# Edits to a nanobody against flowering-promoting factor 1

Target, flowering-promoting factor 1 from rosids: MSGVWTFKNGVMRLVENPQGETSSRKKALVHLPSGEVVSSYSMLEEILTGLGWERYYGRDPDLFQFHKRSSIDLISLPGDFSKFNSVHMYDIVIKNPNIFHVRDT

Starting nanobody binder, numbered sequentially along the chain: QVQLQESGGGLVQAGGSLRLSCAVSGIIFSSYDMYWYRQAPGKQRELVAIILDDGELIYADSAKGRFTISRDNTKNTVYLQMDNLKPEDTAVYYCNAYRDRVHYWGQGTQVTVSS

Structure prediction before any mutation:
Amino acid sequence: MSGVWTFKNGVMRLVENPQGETSSRKKALVHLPSGEVVSSYSMLEEILTGLGWERYYGRDPDLFQFHKRSSIDLISLPGDFSKFNSVHMYDIVIKNPNIFHVRDT
Amino acid sequence: QVQLQESGGGLVQAGGSLRLSCAVSGIIFSSYDMYWYRQAPGKQRELVAIILDDGELIYADSAKGRFTISRDNTKNTVYLQMDNLKPEDTAVYYCNAYRDRVHYWGQGTQVTVSS
């Protein structure tokens, strides 16, 4: 019933707020140095490895994980790229300052 | 100097509720995306919930249906309402402010959920 008009990325849109619901807007993870959308785990692994991240093989073989010697952080992603969603994208942005950006599609 | 100060943590019984607050100074608060993270002992820090500067809400699966993030731009404060708490929610909860590829962390507040 109600919503809030916002202006973002040159577009006015009505943001509707279904109670307790995760946003339904599709997101893309952009690699800022190349300007390209991260479209696969193969691409993401290449980028993260170049930033000093290494594959981490923890107790759950269904996860796609990375660790970094200079950081206490771990990147933990679902093994299936089809489950890679906005929560994971924003986590990657925070853990890699100035490298990634999340945009609407 | 930017300051993020979490409060509202404490000891609570399973099934109970807590409301966390994060008061922010030194930034134009309304222009920042706000995040809640948590870190349990021996575990990595995990994202719990996000409220973007346009009001969009994003929840991790572990929080969906039980936790509610909100913000009050007149008080420069972000909140996390946590309901139906479980022992596995025991962690230090951190707020984070993000804009223009720069982020700031709070010091965290302890939440302990006993069975």

All structures were computed rather than measured, and each outcome is a prediction based on scoring a modeled interface.

## Aspartate in place of Glu56

With aspartate in place of Glu56, in the binder's CDR2, the variant was far inferior by the score to the starting design, the initial baseline. Glu56 had hydrogen-bonded to target Ser23 and formed salt bridges with Arg25 and Lys27, despite lying near the like-charged Asp104. The variant could not be placed reliably on the target. Aspartate keeps the charge but is one methylene shorter, which suggested that reach mattered.

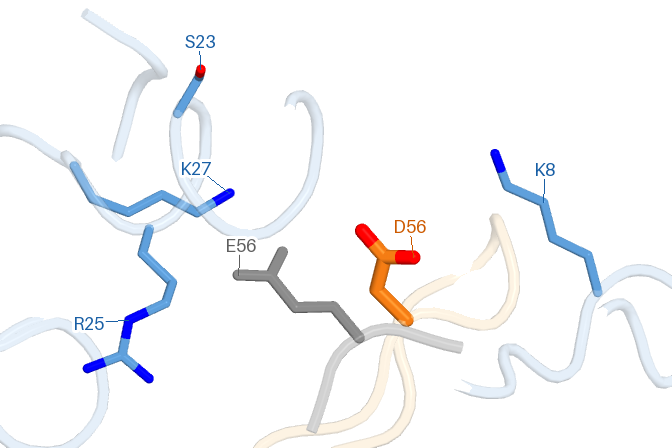
Aspartate in place of Glu56 near Ser23, Arg25 and Lys27, with the old side chain gray, the new one orange and target residues blue. Each close-up shows one of several predicted models, with close polar atoms joined by dashes; the text goes by what most predictions agree on, which may be fewer bonds.

## Leucine in place of Tyr59 and tryptophan in place of Tyr98

Leucine in place of Tyr59 (CDR2), combined with tryptophan in place of Tyr98 (CDR3), gave an inferior score. Leu59 grazed target Thr22 and Val87 as tyrosine had, and Trp98 still packed against the helical Val93 and Ile94. Elsewhere, binder Tyr35 lost its packing with target Tyr90, and binder Asp54 its salt bridge to Arg25. Neither edit could be singled out.

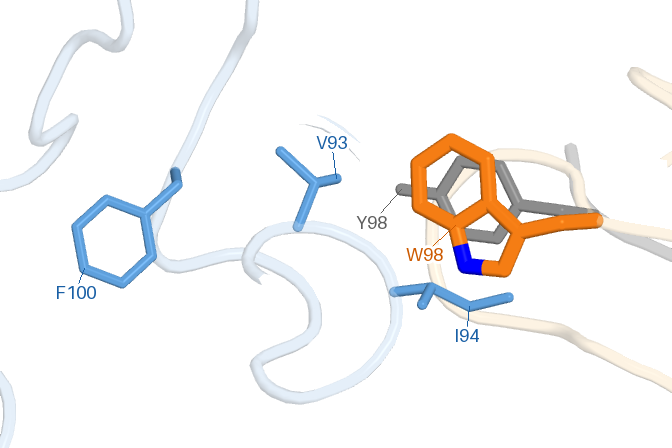
Tryptophan in place of Tyr98, with target Val93, Ile94 and Phe100.

## Histidine in place of Tyr59

Histidine in place of Tyr59 was inferior to the baseline by the score. The smaller ring kept a marginal contact with target Val87 but not Thr22, and binder Tyr98 stopped packing against Ile94. So little direct contact changed at position 59 that the effect may have been indirect.

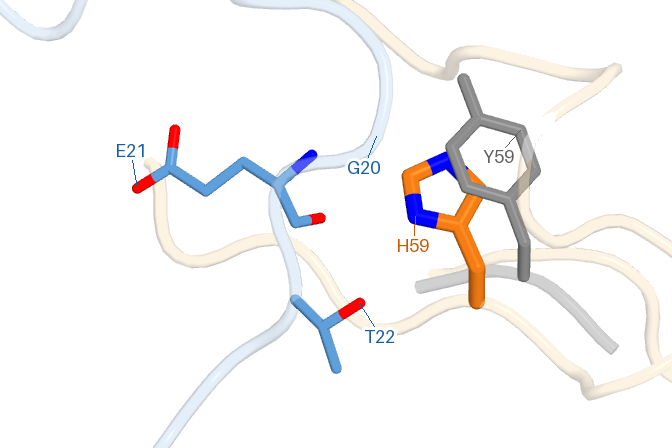
Histidine in place of Tyr59, with target Gly20, Glu21 and Thr22.

## Leucine in place of Glu56 and phenylalanine in place of Leu57

A variant with leucine in place of Glu56 and phenylalanine in place of Leu57 proved far inferior by the score. Its binding mode was uncertain. Leucine cannot reproduce the salt bridges to target Arg25 and Lys27, a plausible cause. The bulkier Phe57 might also have disturbed the backbone hydrogen bond that Leu57 had made with target Ser23.

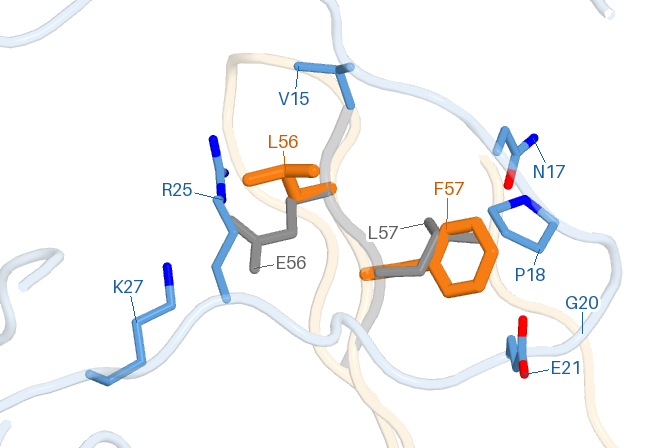
Leucine in place of Glu56 and phenylalanine in place of Leu57, overlaid on the earlier pose near target Glu21, Arg25 and Lys27.

## Arginine in place of Tyr59 and tryptophan in place of Arg101

Pairing arginine in place of Tyr59 with tryptophan in place of Arg101 made the score far inferior. Tyr59 had only brushed the target, whereas Arg101, in CDR3, had rested against target Leu32 and Asn98. No dependable complex emerged, so the effects of the new charge and the large ring could not be told apart.

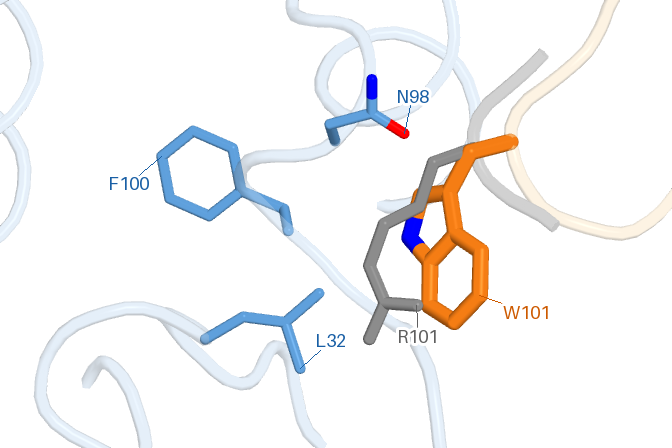
Tryptophan in place of Arg101, with target Leu32, Asn98 and Phe100.

## Proline in place of Asp53

Proline in place of Asp53, in CDR2, was equivalent to the baseline by the score and was not adopted. A salt bridge to target Lys8 gave way to faint contacts with Val4 and Thr6. That ion pair therefore appeared dispensable.

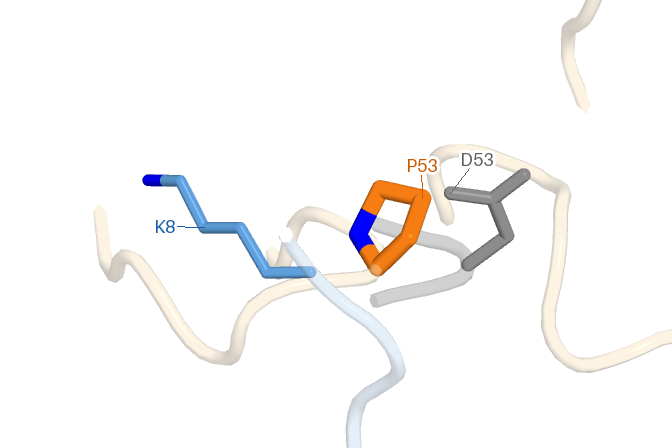
Proline in place of Asp53, with target Lys8.

## Tryptophan in place of Glu56

By the score, tryptophan in place of Glu56 was far inferior. The model did not settle on a trustworthy pose. A large neutral ring was probably a poor substitute for the carboxylate that had engaged target Ser23, Arg25 and Lys27.

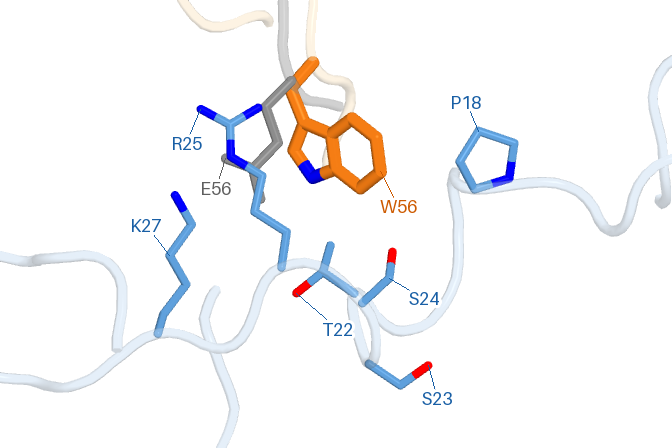
Tryptophan in place of Glu56, with target Ser23, Arg25 and Lys27.

## Aspartate in place of Ile50 and leucine in place of Asp53

Aspartate in place of Ile50, together with leucine in place of Asp53, yielded a far inferior variant by the score. Its position on the target was unresolved. Ile50, in CDR2, had packed against target Tyr90, where burying a charge would be costly. Since proline had shown that the bridge from Asp53 to target Lys8 could be spared, Asp50 was the likelier cause, though it was not tested alone.

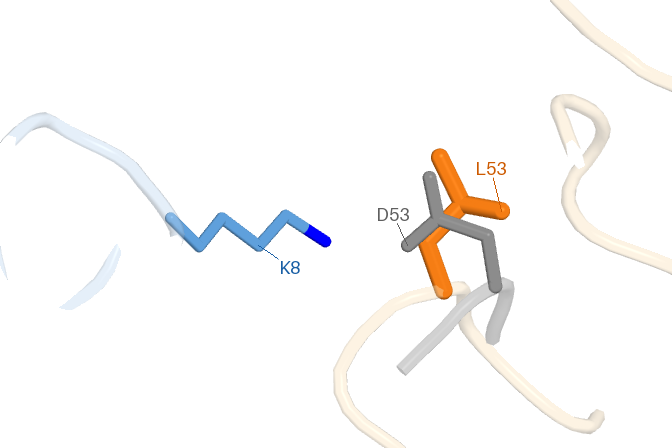
Leucine in place of Asp53, overlaid on the earlier pose beside target Lys8.

## Tryptophan in place of Tyr35

The variant carrying tryptophan in place of Tyr35 scored as far inferior. This CDR1 tyrosine had packed against Tyr90 and Ile94, one turn apart on a target helix. With tryptophan there was no reliable docking arrangement, perhaps because the fused rings did not fit the same space.

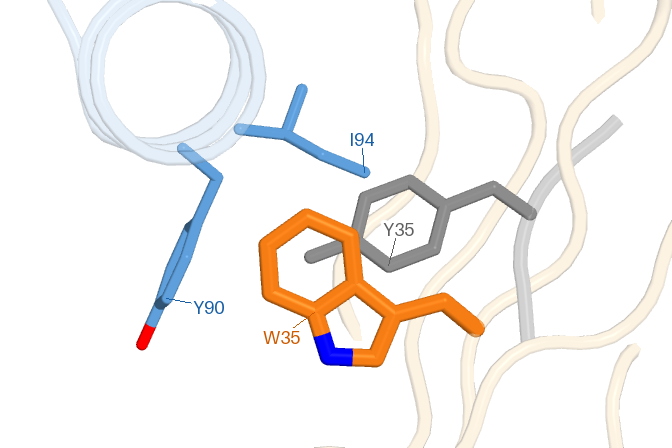
Tryptophan in place of Tyr35, with target Tyr90 and Ile94.

## Serine in place of Asp53 and isoleucine in place of Leu57

Serine in place of Asp53 and isoleucine in place of Leu57 were jointly superior by the score, and both entered the baseline. Ser53 gave up the bridge to target Lys8 and made no consistent contact, while Ile57 preserved the backbone hydrogen bond to Ser23. These contacts did not explain the gain. A β-branched residue may favor an extended backbone suited to such pairing, but neither edit was isolated.

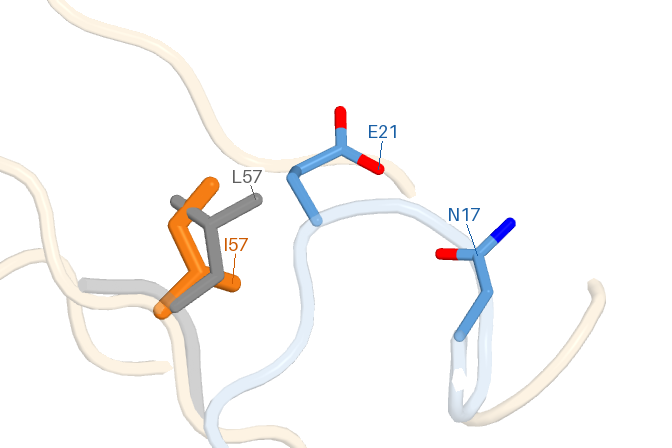
Isoleucine in place of Leu57, with target Asn17 and Glu21.

## Glycine in place of Arg101

Glycine in place of Arg101 was superior by the score and was carried forward. Arginine had packed against target Asn98, whereas glycine only skimmed Pro97 and Asn98. Binder Tyr98 gained packing with target Pro97, however, and binder Ile57 with Thr22. Removing a long side chain may have let CDR3 settle more closely against the target loop.

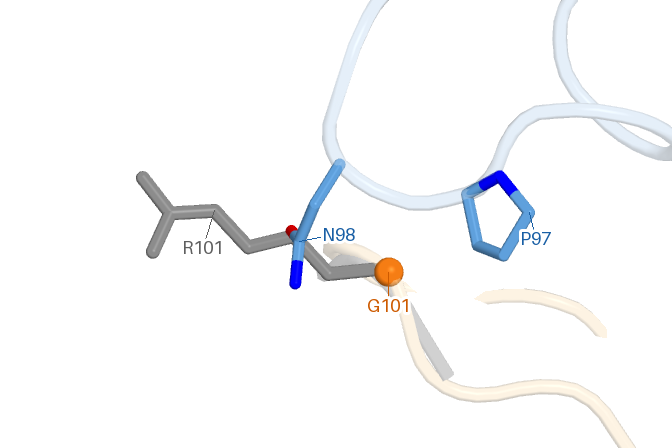
Glycine in place of Arg101 near target Pro97 and Asn98, with the old binder overlaid on the new pose.

## Threonine in place of Ile57

Threonine in place of Ile57 left the score comparable, and the baseline kept isoleucine. Ile57 had packed along target Gly20, Glu21 and Thr22, with backbone hydrogen bonds to Glu21 and Ser23; threonine just grazed Thr22. Hydrogen bonds from binder Gly55, Glu56 and His103 to target Glu21, Ser23 and Ile94, respectively, also disappeared. The contacts did not reveal why these losses were tolerated.

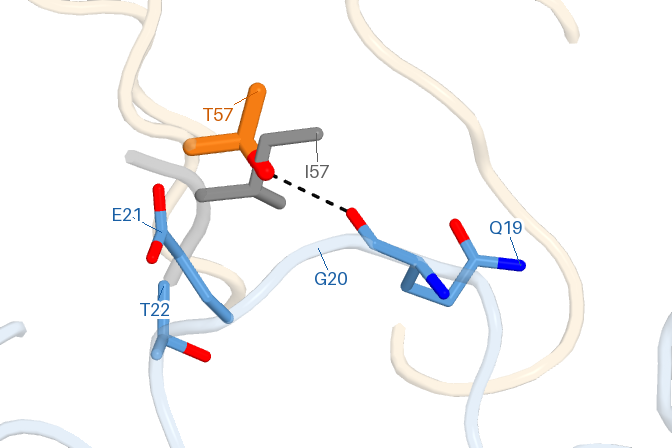
Threonine in place of Ile57, with target Gln19, Gly20, Glu21 and Thr22.

## Glutamine in place of Leu52 and glycine in place of Glu56

With glutamine in place of Leu52 and glycine in place of Glu56, the score was far inferior. No convincing pose was found. The first edit made a CDR2 contact with target Tyr90 polar, and the second removed the side chain that bridged Arg25 and Lys27. Earlier edits at position 56 suggested that glycine could have sufficed, leaving glutamine's role open.

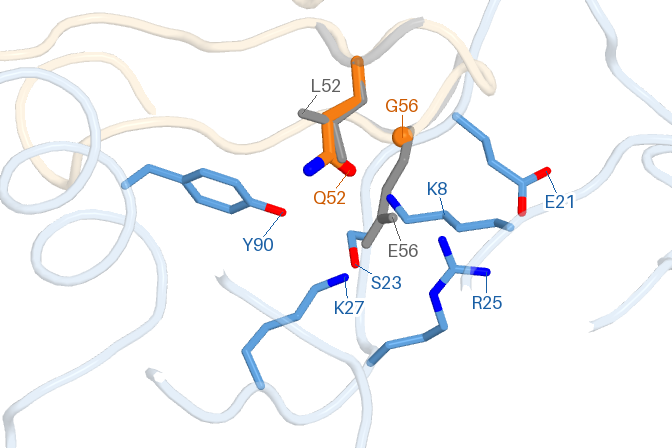
Glycine in place of Glu56 and glutamine in place of Leu52, overlaid on the earlier pose near target Arg25, Lys27 and Tyr90.

## Glutamate in place of Leu52

Glutamate in place of Leu52 was far inferior to the baseline by the score. Leucine had lain against the ring of target Tyr90, and without it the binder's placement became uncertain. The result was consistent with a hydrophobic contact that could not accommodate a carboxylate, which is costly to strip of water.

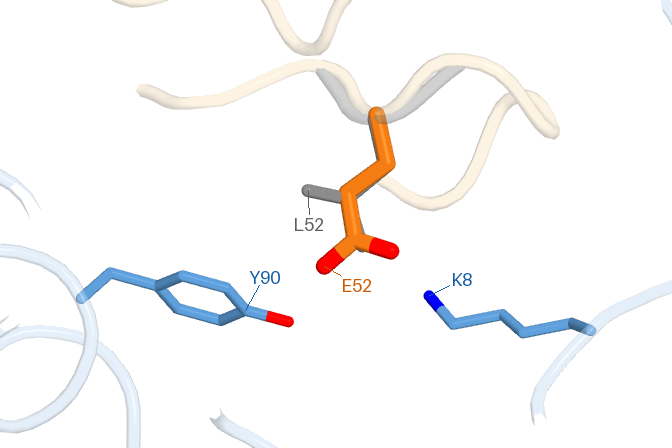
Glutamate in place of Leu52, overlaid on the earlier pose with target Lys8 and Tyr90.

## Isoleucine in place of Tyr35

Judged by the score, isoleucine in place of Tyr35 was far inferior. As with tryptophan, the complex could not be modeled with confidence. Because both a larger aromatic and a smaller aliphatic residue fared poorly, packing against target Tyr90 and Ile94 seemed to depend on tyrosine's shape, beyond simple hydrophobicity.

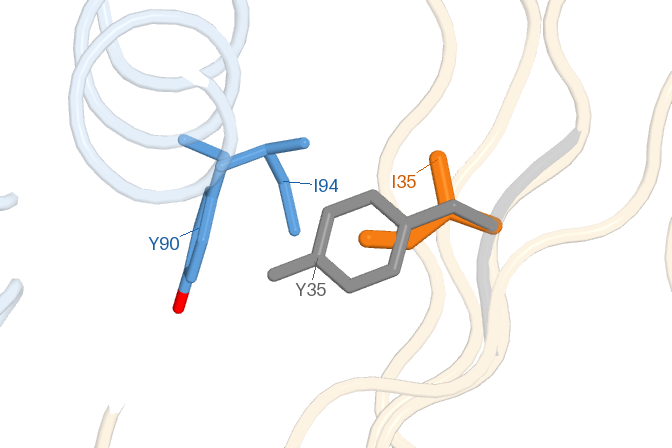
Isoleucine in place of Tyr35, overlaid on the earlier pose with target Tyr90 and Ile94.

## Glutamine in place of His103

Glutamine in place of His103, in CDR3, produced a superior score and joined the baseline. Both residues hydrogen-bonded to the backbone of target Ile94, so no new contact accounted for the difference. The flexible amide may have met the backbone carbonyl at a better angle than the imidazole ring did.

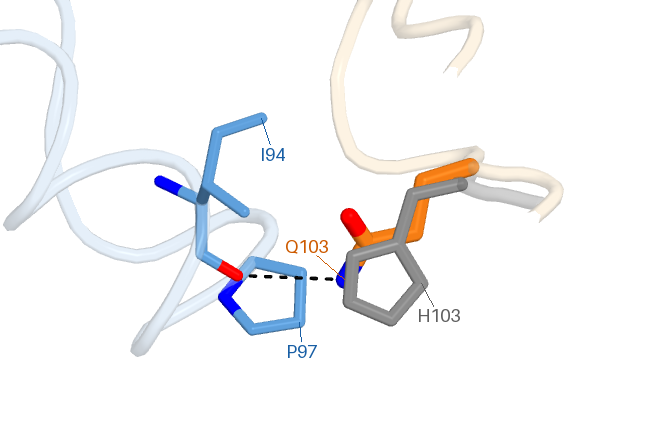
Glutamine in place of His103, with target Ile94 and Pro97.

## Glutamine in place of Ile58

Glutamine in place of Ile58, in CDR2, scored on a par with the baseline and was not retained. It exchanged packing against target Tyr90 for a hydrogen bond to Ser86. Binder Leu47 and Ile50 gained packing with Tyr90 and Val87, respectively, while Glu56 lost its packing against Arg25. These changes may have roughly offset one another.

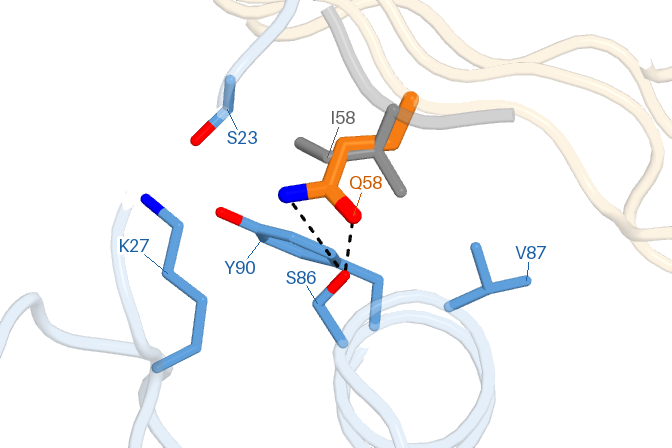
Glutamine in place of Ile58, with target Ser86, Val87 and Tyr90.

## Isoleucine in place of Leu52 and aspartate in place of Gln103

The combination of isoleucine in place of Leu52 and aspartate in place of Gln103 was far inferior by the score. Ile52 still packed against target Tyr90, but Asp103 lost the hydrogen bond to the Ile94 backbone. Binder Tyr98 also lost its packing with Pro97 and its hydrogen bond to the Asn98 backbone. Binder Gln44 gained a hydrogen bond to target Ser76, while binder Asp72 approached the like-charged target Glu16. The lost contacts clustered in CDR3, pointing tentatively to aspartate.

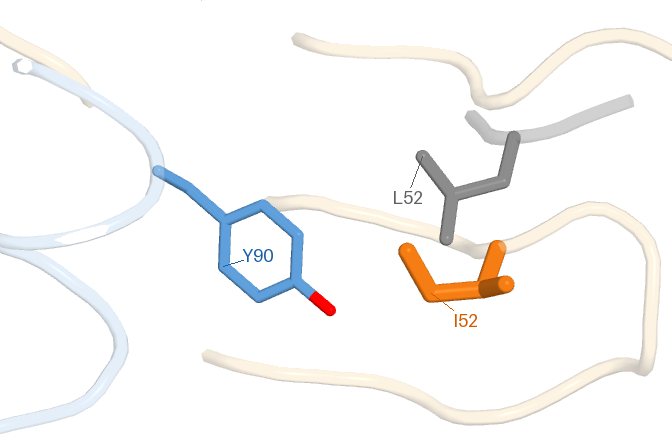
Isoleucine in place of Leu52, with target Tyr90.

## Aspartate in place of Gln103

On its own, aspartate in place of Gln103 was far inferior by the score. It made only slight contact with target Ile94, and binder Tyr98 again lost its hydrogen bond to the Asn98 backbone. Unlike histidine and glutamine, a charged aspartate cannot donate a hydrogen bond to a carbonyl, which probably explained the result. This edit was enough to account for the preceding loss, so the effect of Ile52 remained unknown.

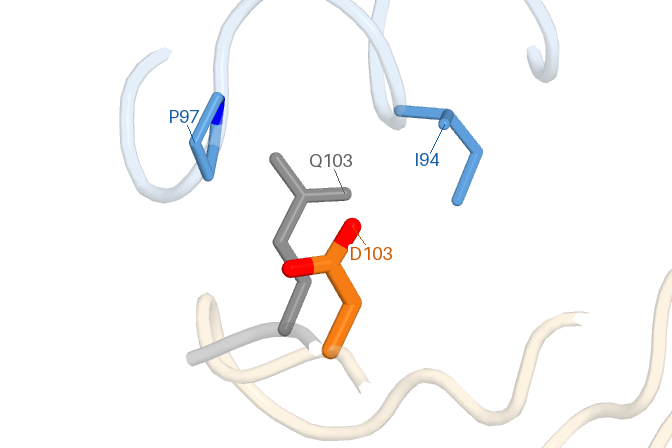
Aspartate in place of Gln103, with target Ile94 and Pro97.

## The final design and the target's preferences

The best design carried serine in place of Asp53, isoleucine in place of Leu57, glycine in place of Arg101 and glutamine in place of His103. It was far superior to the start by the score, and its interface was predicted with confidence.

Final nanobody sequence: QVQLQESGGGLVQAGGSLRLSCAVSGIIFSSYDMYWYRQAPGKQRELVAIILSDGEIIYADSAKGRFTISRDNTKNTVYLQMDNLKPEDTAVYYCNAYRDGVQYWGQGTQVTVSS

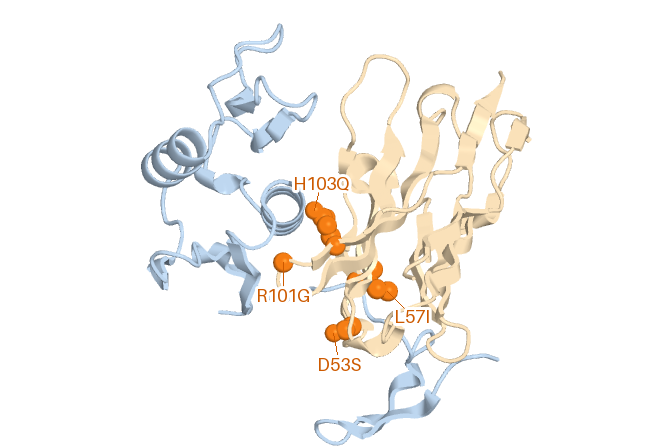
The whole final complex, with the target pale blue, the binder pale orange and side chains that differ from the start shown as orange spheres.

The predictions favored close, largely hydrophobic packing on the target helix bearing Tyr90 and Ile94. Binder Tyr35 contacted both residues, Ile50, Leu52 and Ile58 lay against Tyr90, and Tyr98 covered Val93, Ile94 and Pro97. In the framework, Tyr37, Leu47 and Trp105 extended this surface, with Tyr37 hydrogen-bonding to target Asp91, while Gln44 packed against Leu74 and Arg45 paired with Asp73. These framework positions were not varied.

Beside the target's Arg25 and Lys27, the predictions favored glutamate at binder position 56, apparently for both its charge and its reach. The neighboring Gly55 and Ile57 paired with the backbone of the target's Glu21–Ser23 loop. In CDR3, the preferred residues were glycine at 101 and a neutral hydrogen-bond donor at 103, where glutamine was superior to histidine.

Positions 53, 57 and 58 tolerated some variation, and the salt bridge to target Lys8 appeared unnecessary. The predictions argued against replacing Tyr35 or Glu56, against acidic residues at 52 and 103 and probably at 50, and, less strongly, against replacing Tyr59.